Sequential mutation of a nanobody against a TNase-like domain

The target was a TNase-like domain-containing protein from Alphaproteobacteria, possibly one domain of a longer chain. Domains of this family resemble staphylococcal nuclease, an enzyme that cuts nucleic acids. The binder was a nanobody of 126 residues, and both chains were numbered sequentially. All structures and binding outcomes described here were computed; none was measured at the bench.

Target sequence: MAASVERVIDGDTVKMRARIWIDQELVISVRVAGIDAPELFRPKCAAEKARAREAKTFVENFLSSGEAVLRDVAYGKYAGRVVARIEAAGADLGEALVAEGLAVNGARGSWCAGA

Starting nanobody: QVQLQESGGGLVQAGGSLRLSCAASGSFLPLFIMGWYRQAPGKEREFVAGIRLSDRTNYADSVKGRFTISRDNAKNTVYLQMNSLKPEDTAVYYCAVATDYRAYGYYYRASAYDYWGQGTQVTVSS

Folding the sequences together gives this model.
């Protein structure tokens, strides 16, 4: 499913305009499937906040063309929210975040040193 | 097919400053790491500085506090601001990019980088 970027919210959430038909688009919040990123808005510590800002910057730069492809789209908890894999130029955003150490696969990560 | 063009090199007196630029073109792939290496005559190419998509930066100990790496995403350009230059900084400076996110594990190794510029000469005189 082709999509364009409206706004990066944080390291695992992107507001996108998805093309659902020839000239029809739907504005949705996309959560990156299968990863956990540090919390930007309710961090448990300063280290988590700092890592969350790094993750948001990473996602902004990763999606800087403004164009992406959504794969394995599923309903989220609320209307207008989905869970999907996000790809740009053939690279998977979730995998790239994990490789940078800005997300972990599956389980909730610990982002606070000495906590 | 990434093409890298360095600029900003030249001759400068010790204590002076230079700003290097490197423009990347010809790629639709994310440039996961953009970095600078240098090679002095008779020495191996050494890591100077790198910047990731996260804007996280890394510096060689020999330049830390004197050099600053930055990027401009709109121009696909990386910069190296070099202050308090010393004769030991004399070298050919190379721009390099990594197009595979797996490079994050070894960003300090030249083998992590897929594409390299032709280099720009920096000469620091006494």
């Amino acid at each position: 499913m082709a999509a364009s970027v409206e706004r990066v919210i944080d390291g695992d959430t992107v507001k996108m305009r998805a093309r659902i038909w020839i000239d029809q688009e739907l504005v949705i919040s996309v959560r990156v499937a299968g990863i956990d990123a540090p919390e930007l808005f309710r961090p448990k510590c300063a280290a988590e906040k700092a890592r969350a800002r790094e993750a948001k910057t990473f996602v902004e730069n990763f999606l800087s063309s403004g164009e992406a492809v959504l794969r394995d789209v599923a309903y989220g908890k609320y209307a207008g929210r989905v869970v999907a894999r996000i790809e740009a130029a053939g690279a998977d955003l979730g995998e790239a975040l994990v490789a940078e150490g800005l997300a972990v696969n599956g389980a909730r990560g610990s982002w606070c040193a000495g906590a | 097919q990434v093409q890298l063009q360095e600029s900003g090199g030249g001759l400068v007196q010790a204590g002076g400053s230079l700003r290097l630029s490197c423009a990347a073109s010809g790629s639709f792939l994310p440039l996961f790491i953009m970095g600078w290496y240098r090679q002095a005559p008779g020495k191996e190419r050494e890591f100077v500085a790198g910047i990731r998509l996260s804007d996280r930066t890394n510096y060689a100990d020999s330049v830390k506090g004197r050099f600053t790496i930055s990027r401009d995403n709109a121009k696909n350009t990386v910069y190296l601001q070099m202050n308090s230059l010393k004769p030991e900084d004399t070298a050919v400076y190379y721009c390099a990019v990594a197009t595979d996110y797996r490079a994050y594990g070894y960003y300090y190794r030249a083998s992590a980088y897929d594409y390299w510029g032709q280099g720009t000469q920096v000469t620091v005189s006494s």

The site lay on two helical stretches of the target and the loops beside them. Phe58 and Phe62 formed its greasy center, with Ala88, Ala89, Ala91, Ala96 and Ala99 nearby. Around these sat polar and charged residues: Arg51, Glu54, Thr57, Asn61, Asp92, Glu95 and Glu100. The starting nanobody could not be placed there with confidence, so its own contacts were unknown. Each variant below was compared with the current lead, the best design up to that point.

1. The first variant carried S54H, in CDR2 of the starting nanobody. What Ser54 touched could not be stated, because the model gave no reliable placement. Engineered into this first lead, the mutation was predicted to loosen binding to the target, and Ser54 was kept. The variant could not be placed reliably either, so the contacts offered no explanation.

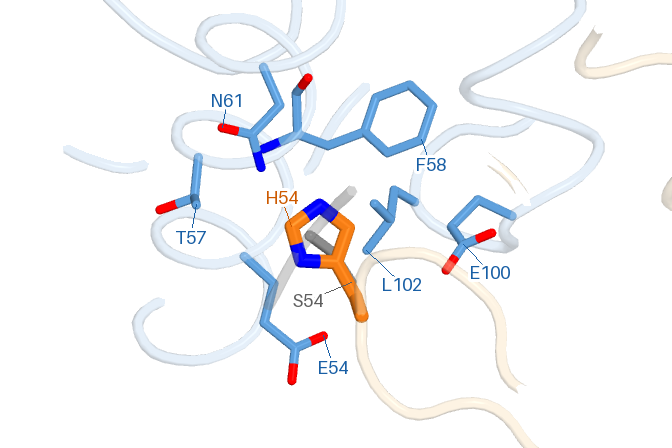
Close-up of S54H, with the old side chain in gray, the new one in orange and the target's residues, including Phe58 and Glu100, in blue. In every panel, a dashed line is a polar contact in that particular model; the text goes by what most predictions agree on, which may be fewer bonds.

2. The second variant carried F28G, at the start of CDR1. The contacts of Phe28 were likewise unknown. In silico, the variant's affinity improved over the current lead, and F28G was carried forward. The complex could now be placed, yet Gly28 itself held no lasting contact with the target. The benefit was therefore probably indirect, and the contacts did not show how it arose.

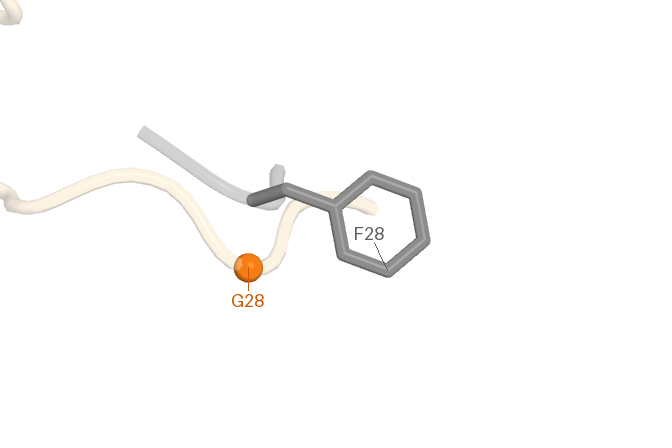
Close-up of F28G, where no target residue is close enough to be drawn.

3. Here F32V was examined. In the new lead, Phe32 of CDR1 lay against the target's Phe58 and Phe62. Predicted binding was greatly diminished by the mutation, and Phe32 stayed. No trustworthy placement remained. Valine is also hydrophobic, but it is smaller and has no ring, so it probably covered the two target phenylalanines poorly.

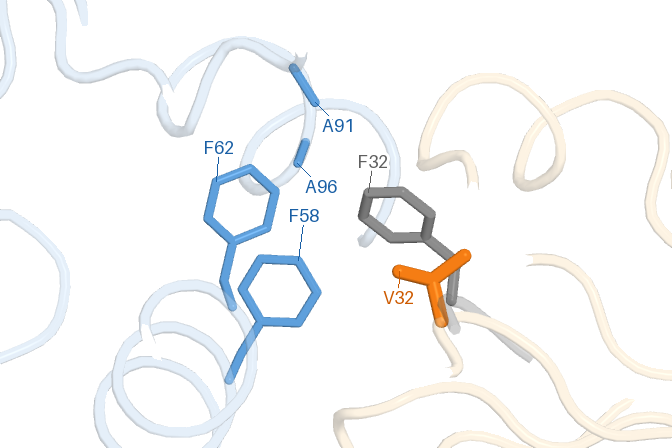
Close-up of F32V, with the target's Phe58, Phe62, Ala91 and Ala96.

4. The next variant joined F32G + S54Q. Phe32 rested on the target's Phe58 and Phe62, while Ser54 touched Phe58 and Glu100 and hydrogen-bonded to Glu100. Engineered into the current lead, the pair was predicted to loosen binding severely, and neither mutation was kept. The placement was lost. Glycine removed the whole aromatic side chain, a likely source of harm, but the pair could not show how much S54Q contributed.

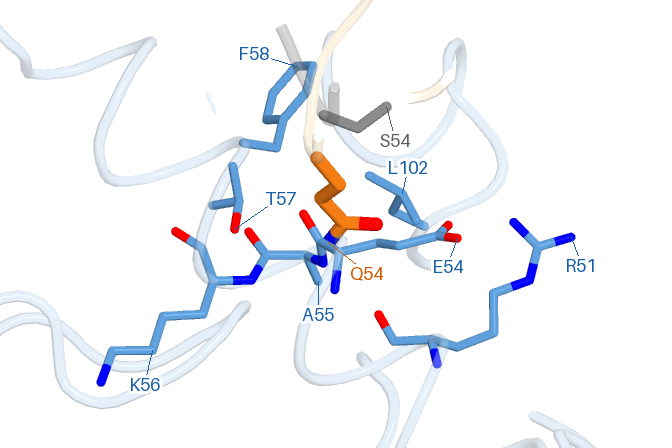
Close-up of S54Q laid onto the earlier design's pose, with the target's Phe58 and neighbors such as Glu54 and Thr57.

5. This variant combined S54G + Y104Q. Ser54 had the contacts just described, and Tyr104 of CDR3 lay on the target's Phe58, Ala99 and Glu100. In silico, the variant's affinity declined sharply relative to the current lead, which was left unchanged. Its position on the target became uncertain. The pair removed a hydroxyl from one position and an aromatic ring from the other; either loss might have mattered, and the two were not separated.

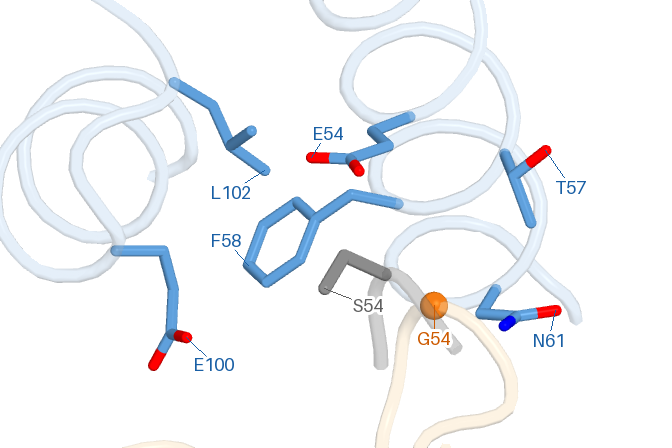
Close-up of S54G, with target residues including Phe58 and Glu100.

6. Here F32L was examined, again replacing the ring that sat against the target's Phe58 and Phe62. Predicted binding was greatly diminished by it, and Phe32 was retained. The model no longer settled on a dependable placement. Leucine is hydrophobic and fairly large, so greasiness alone was apparently not enough; the flat aromatic ring seemed to matter.

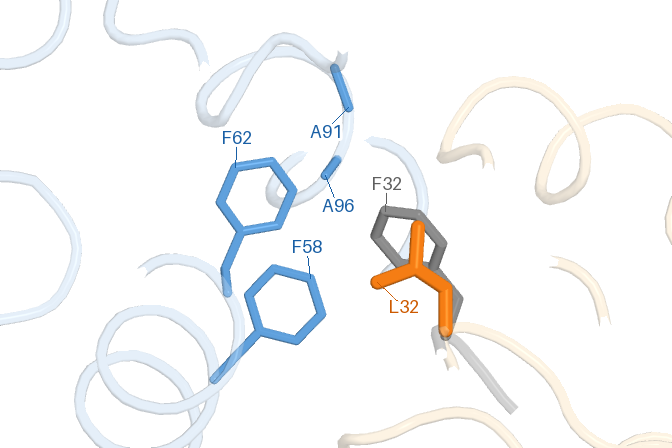
Close-up of F32L, with the target's Phe58, Phe62, Ala91 and Ala96.

7. F32W kept an aromatic side chain at the same position, facing the target's Phe58 and Phe62, but made it larger. Engineered into the current lead, the mutation was predicted to loosen binding to the target by a wide margin, and it was set aside. No reliable contacts could be read from the result. Since tryptophan is aromatic, its greater bulk was the more likely problem.

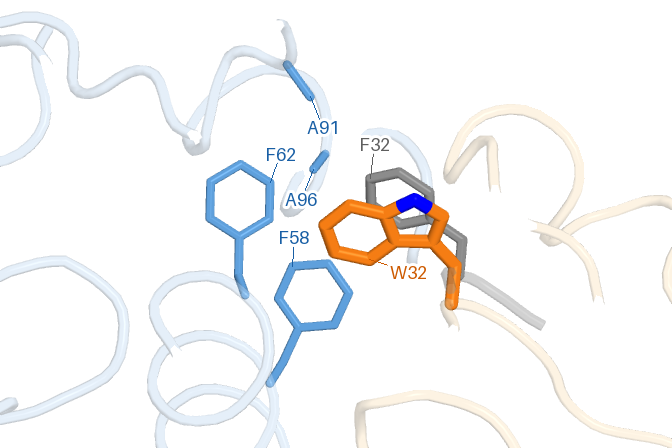
Close-up of F32W, with the target's Phe58, Phe62, Ala91 and Ala96.

8. The next variant carried P30I in CDR1. Pro30 made only marginal contact with the target's Phe62 and Ala89. In silico, the variant's affinity improved over the current lead, and P30I joined F28G in the new lead. Ile30 lay firmly against Phe62, Ala88 and Ala89, although Leu29 lost its contact with Ala89 and Arg52 its contact with Glu100. The larger aliphatic side chain probably covered more of this nonpolar surface.

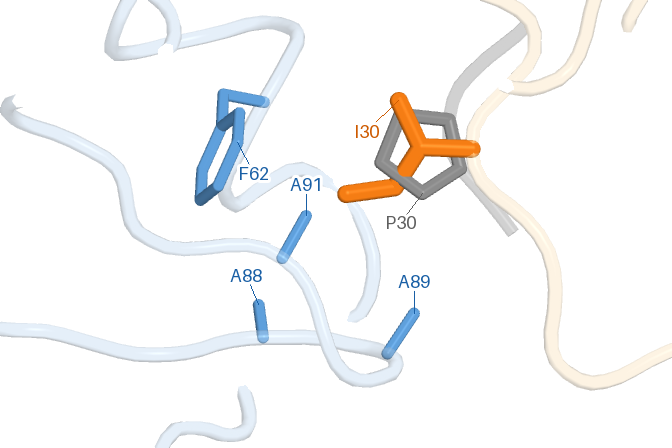
Close-up of P30I, with the target's Phe62, Ala88, Ala89 and Ala91.

9. Here S54W was examined. Ser54 still touched the target's Phe58 and Glu100 and hydrogen-bonded to Glu100. Predicted binding was greatly diminished by the mutation, and serine was kept. The complex could no longer be placed securely. Tryptophan is far bulkier than serine, and it probably did not fit in the space serine had occupied.

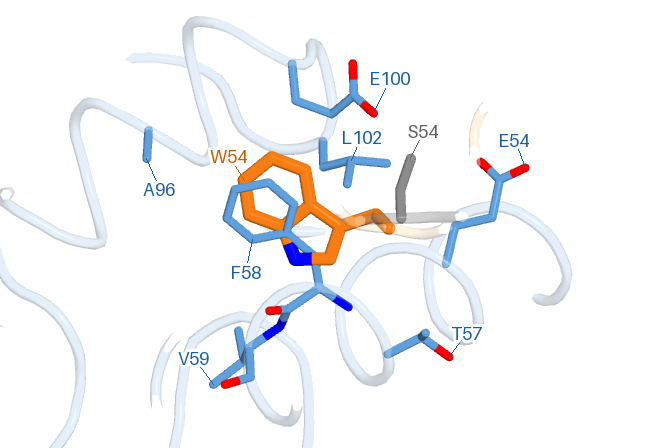
Close-up of S54W laid onto the earlier design's pose, with target residues including Phe58 and Glu100.

10. F32K placed a charged side chain where Phe32 rested on the target's Phe58, Phe62 and Ala91. Engineered into the current lead, the mutation was predicted to loosen binding to the target drastically, and it was not adopted. No credible arrangement of the complex emerged. A positive charge was probably a poor substitute for a ring against so nonpolar a surface.

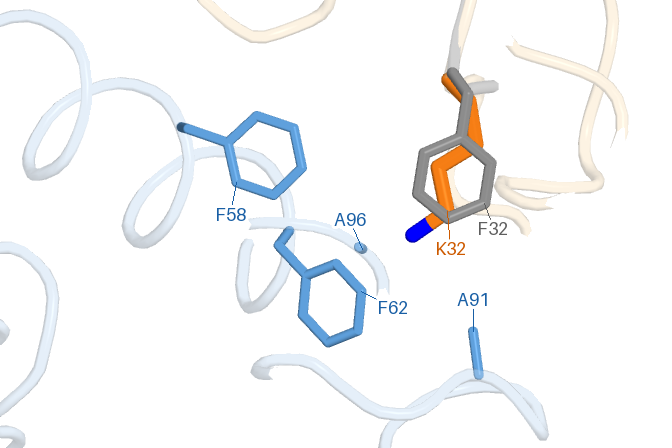
Close-up of F32K laid onto the earlier design's pose, with the target's Phe58, Phe62, Ala91 and Ala96.

11. This variant combined I33L + Y101P. Ile33 of CDR1 had no lasting contact with the target, whereas Tyr101 of CDR3 hydrogen-bonded to Glu95 and lay against Glu95, Ala96 and Ala99. In silico, the variant's affinity declined relative to the current lead, which remained in place. Pro101 kept only Ala96, and Leu33 touched nothing lasting. Elsewhere Asp55 gained contact with Thr57, but Ser54 lost Glu100 and Arg56 lost its salt bridge to Glu100. The loss of the tyrosine's contacts was a plausible cause, though the mutations were not tested apart.

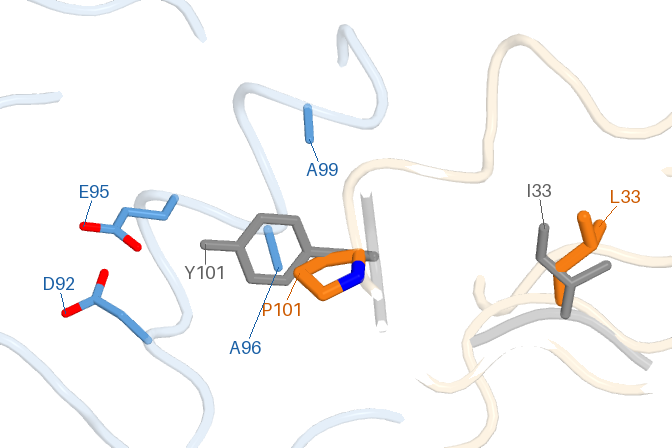
Close-up of Y101P and I33L, with the target's Asp92, Glu95, Ala96 and Ala99.

12. Here L53E + R56S was examined, both in CDR2. Leu53 lay on the target's Phe58, Asn61 and Phe62, and its backbone hydrogen-bonded to Asn61. Arg56 formed salt bridges with Glu54 and Glu100 and hydrogen-bonded to the backbone of Glu100, despite lying near the like-charged Arg51. Predicted binding was greatly diminished by the pair, and both original residues stayed. The placement dissolved. The variant put an acid on a greasy patch and removed a positive charge facing two acids; either change could have contributed.

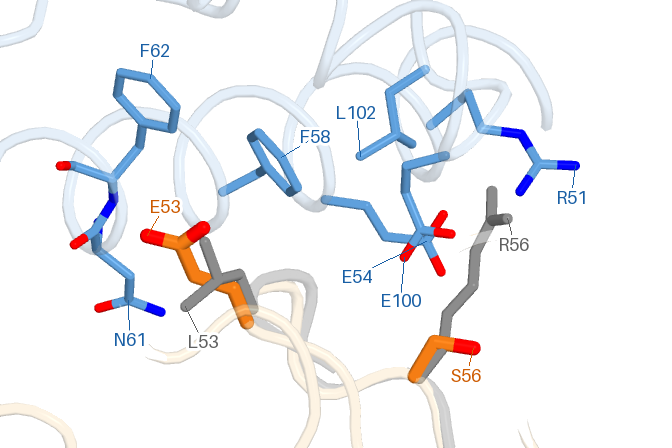
Close-up of L53E and R56S laid onto the earlier design's pose, with target residues including Glu54, Phe58, Phe62 and Glu100.

13. S54Y returned to the serine that touched the target's Phe58 and Glu100 and hydrogen-bonded to the latter. Engineered into the current lead, the mutation was predicted to loosen binding to the target heavily, and Ser54 remained. The model offered no firm placement. Tyrosine also carries a hydroxyl, so its large ring was the likelier obstacle.

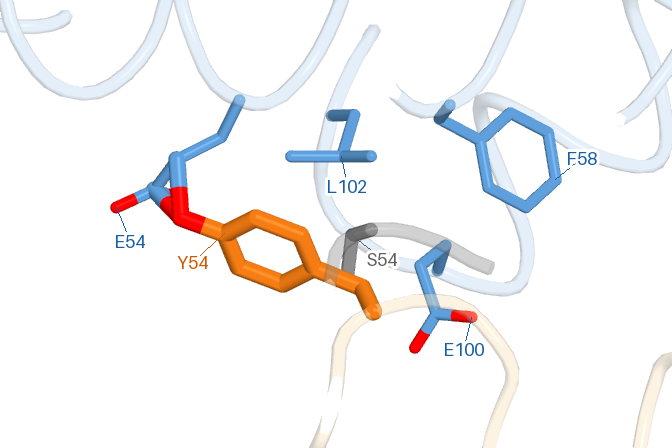
Close-up of S54Y, with the target's Glu54, Phe58, Glu100 and Leu102.

14. The next variant carried R56I alone, replacing the arginine that bridged the target's Glu54 and Glu100. In silico, the variant's affinity fell far below that of the current lead, and Arg56 was kept. Ile56 only grazed Glu100. Tyr104 gained a hydrogen bond to Glu100 but lost Phe58, Phe32 also lost Phe58, and Ser54 lost Glu100. An uncharged side chain could not replace the salt bridges, which probably explained much of the decline.

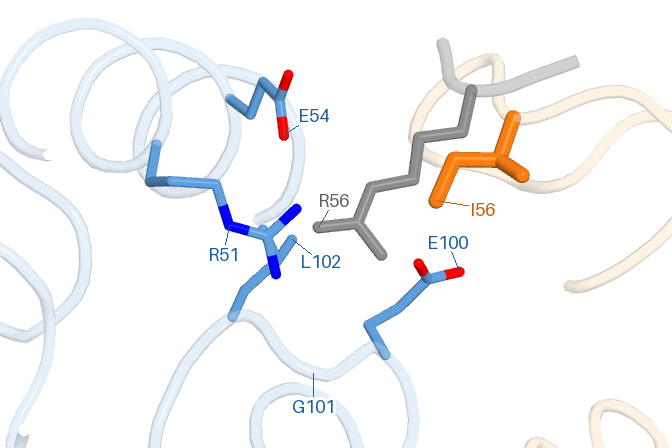
Close-up of R56I, with target residues including Arg51, Glu54 and Glu100.

15. Here A103P + Y107I was examined, both in CDR3. Neither Ala103 nor Tyr107 had a lasting contact with the target. Predicted binding was enhanced by the pair, and both mutations were carried forward alongside F28G and P30I. Pro103 made only slight contact with Ala99, and Ile107 made none that lasted. Ser54 now touched Glu54 instead of Glu100 and lost its hydrogen bond there; Asp55 gained Thr57, and Phe32 lost Ala91. These shifts did not clearly explain the gain, nor could it be assigned to either mutation.

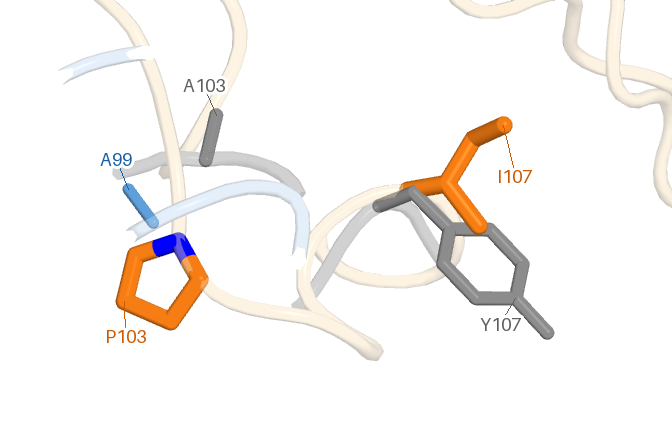
Close-up of A103P and Y107I, with the old binder laid onto the new pose and the target's Ala99 shown.

16. F32Y was the most conservative change made at this position, where Phe32 lay against the target's Phe58 and Phe62. Engineered into the current lead, the mutation was predicted to loosen binding to the target markedly, and phenylalanine was kept. Tyr32 still met Phe62 but no longer Phe58. The ring was preserved, so the added polar hydroxyl was the probable fault in this greasy setting.

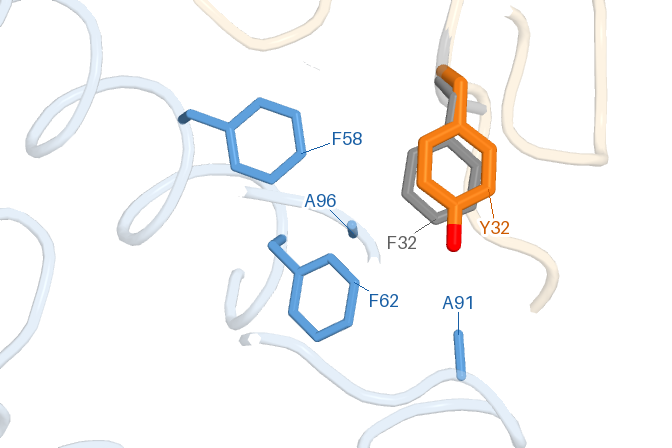
Close-up of F32Y, with the target's Phe58, Phe62, Ala91 and Ala96.

17. The last variant carried D55R in CDR2, where Asp55 lay against the target's Thr57. In silico, the variant's affinity declined steeply relative to the current lead, which stood unchanged. The binder could not be placed with assurance. Arginine reversed the charge and was much longer than aspartate, and either property may have disturbed the fit beside Thr57.

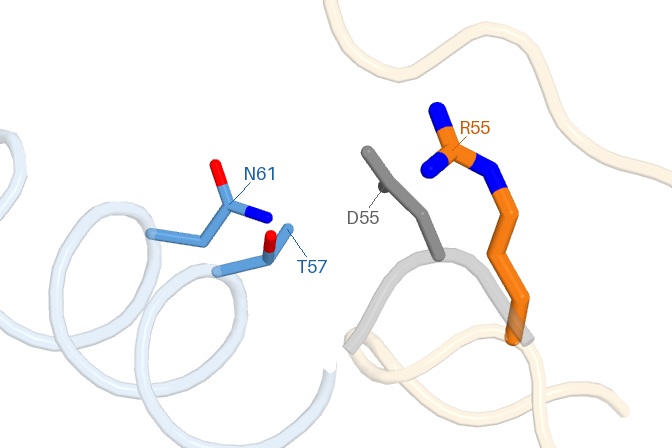
Close-up of D55R, with the target's Thr57 and Asn61.

The best design overall was therefore the lead from the fifteenth variant, carrying F28G, P30I, A103P and Y107I. It was predicted to bind far better than the starting nanobody, and its placement was modelled with confidence.

Final nanobody: QVQLQESGGGLVQAGGSLRLSCAASGSGLILFIMGWYRQAPGKEREFVAGIRLSDRTNYADSVKGRFTISRDNAKNTVYLQMNSLKPEDTAVYYCAVATDYRPYGYIYRASAYDYWGQGTQVTVSS

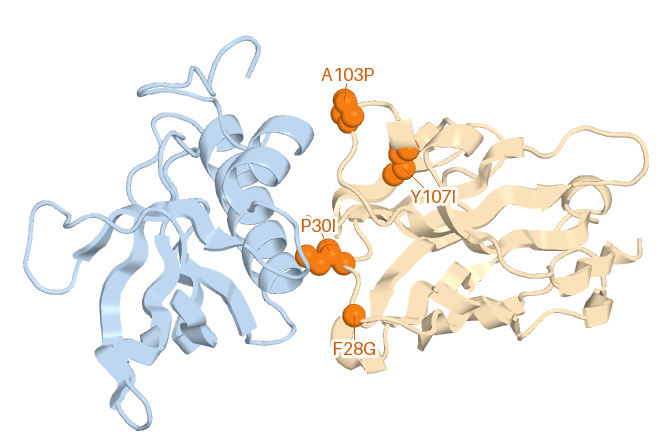
The whole final complex, with the target in pale blue, the binder in pale orange and the side chains that differ from the start as orange spheres.

Taken together, the predictions favored a binder that set a hydrophobic center against the target's Phe58 and Phe62 and surrounded it with selective polar contacts. Position 32 called for phenylalanine itself: smaller, larger, charged and hydroxylated replacements all fared far worse. Position 30 favored an aliphatic side chain such as isoleucine, which reached Phe62, Ala88 and Ala89. Leu53 covered Phe58 and Phe62, and an acid there was best avoided, although that evidence came from a pair.

Position 54 favored a small serine. Tryptophan and tyrosine failed alone, and histidine was worse in the starting design; glycine and glutamine were tested only in pairs. Arginine was favored at position 56, since isoleucine alone was costly, yet in the final model Arg56 no longer showed its salt bridges and Arg52 paired with Glu100 instead. Aspartate suited position 55, beside Thr57, better than arginine did. Tyr101, with its contacts to Glu95, Ala96 and Ala99, appeared worth keeping, as did the framework residue Asn73, which hydrogen-bonded to Asn61 but was never varied. Finally, F28G and the A103P + Y107I pair suggested that residues with little or no direct contact could still matter, for reasons the contacts left open.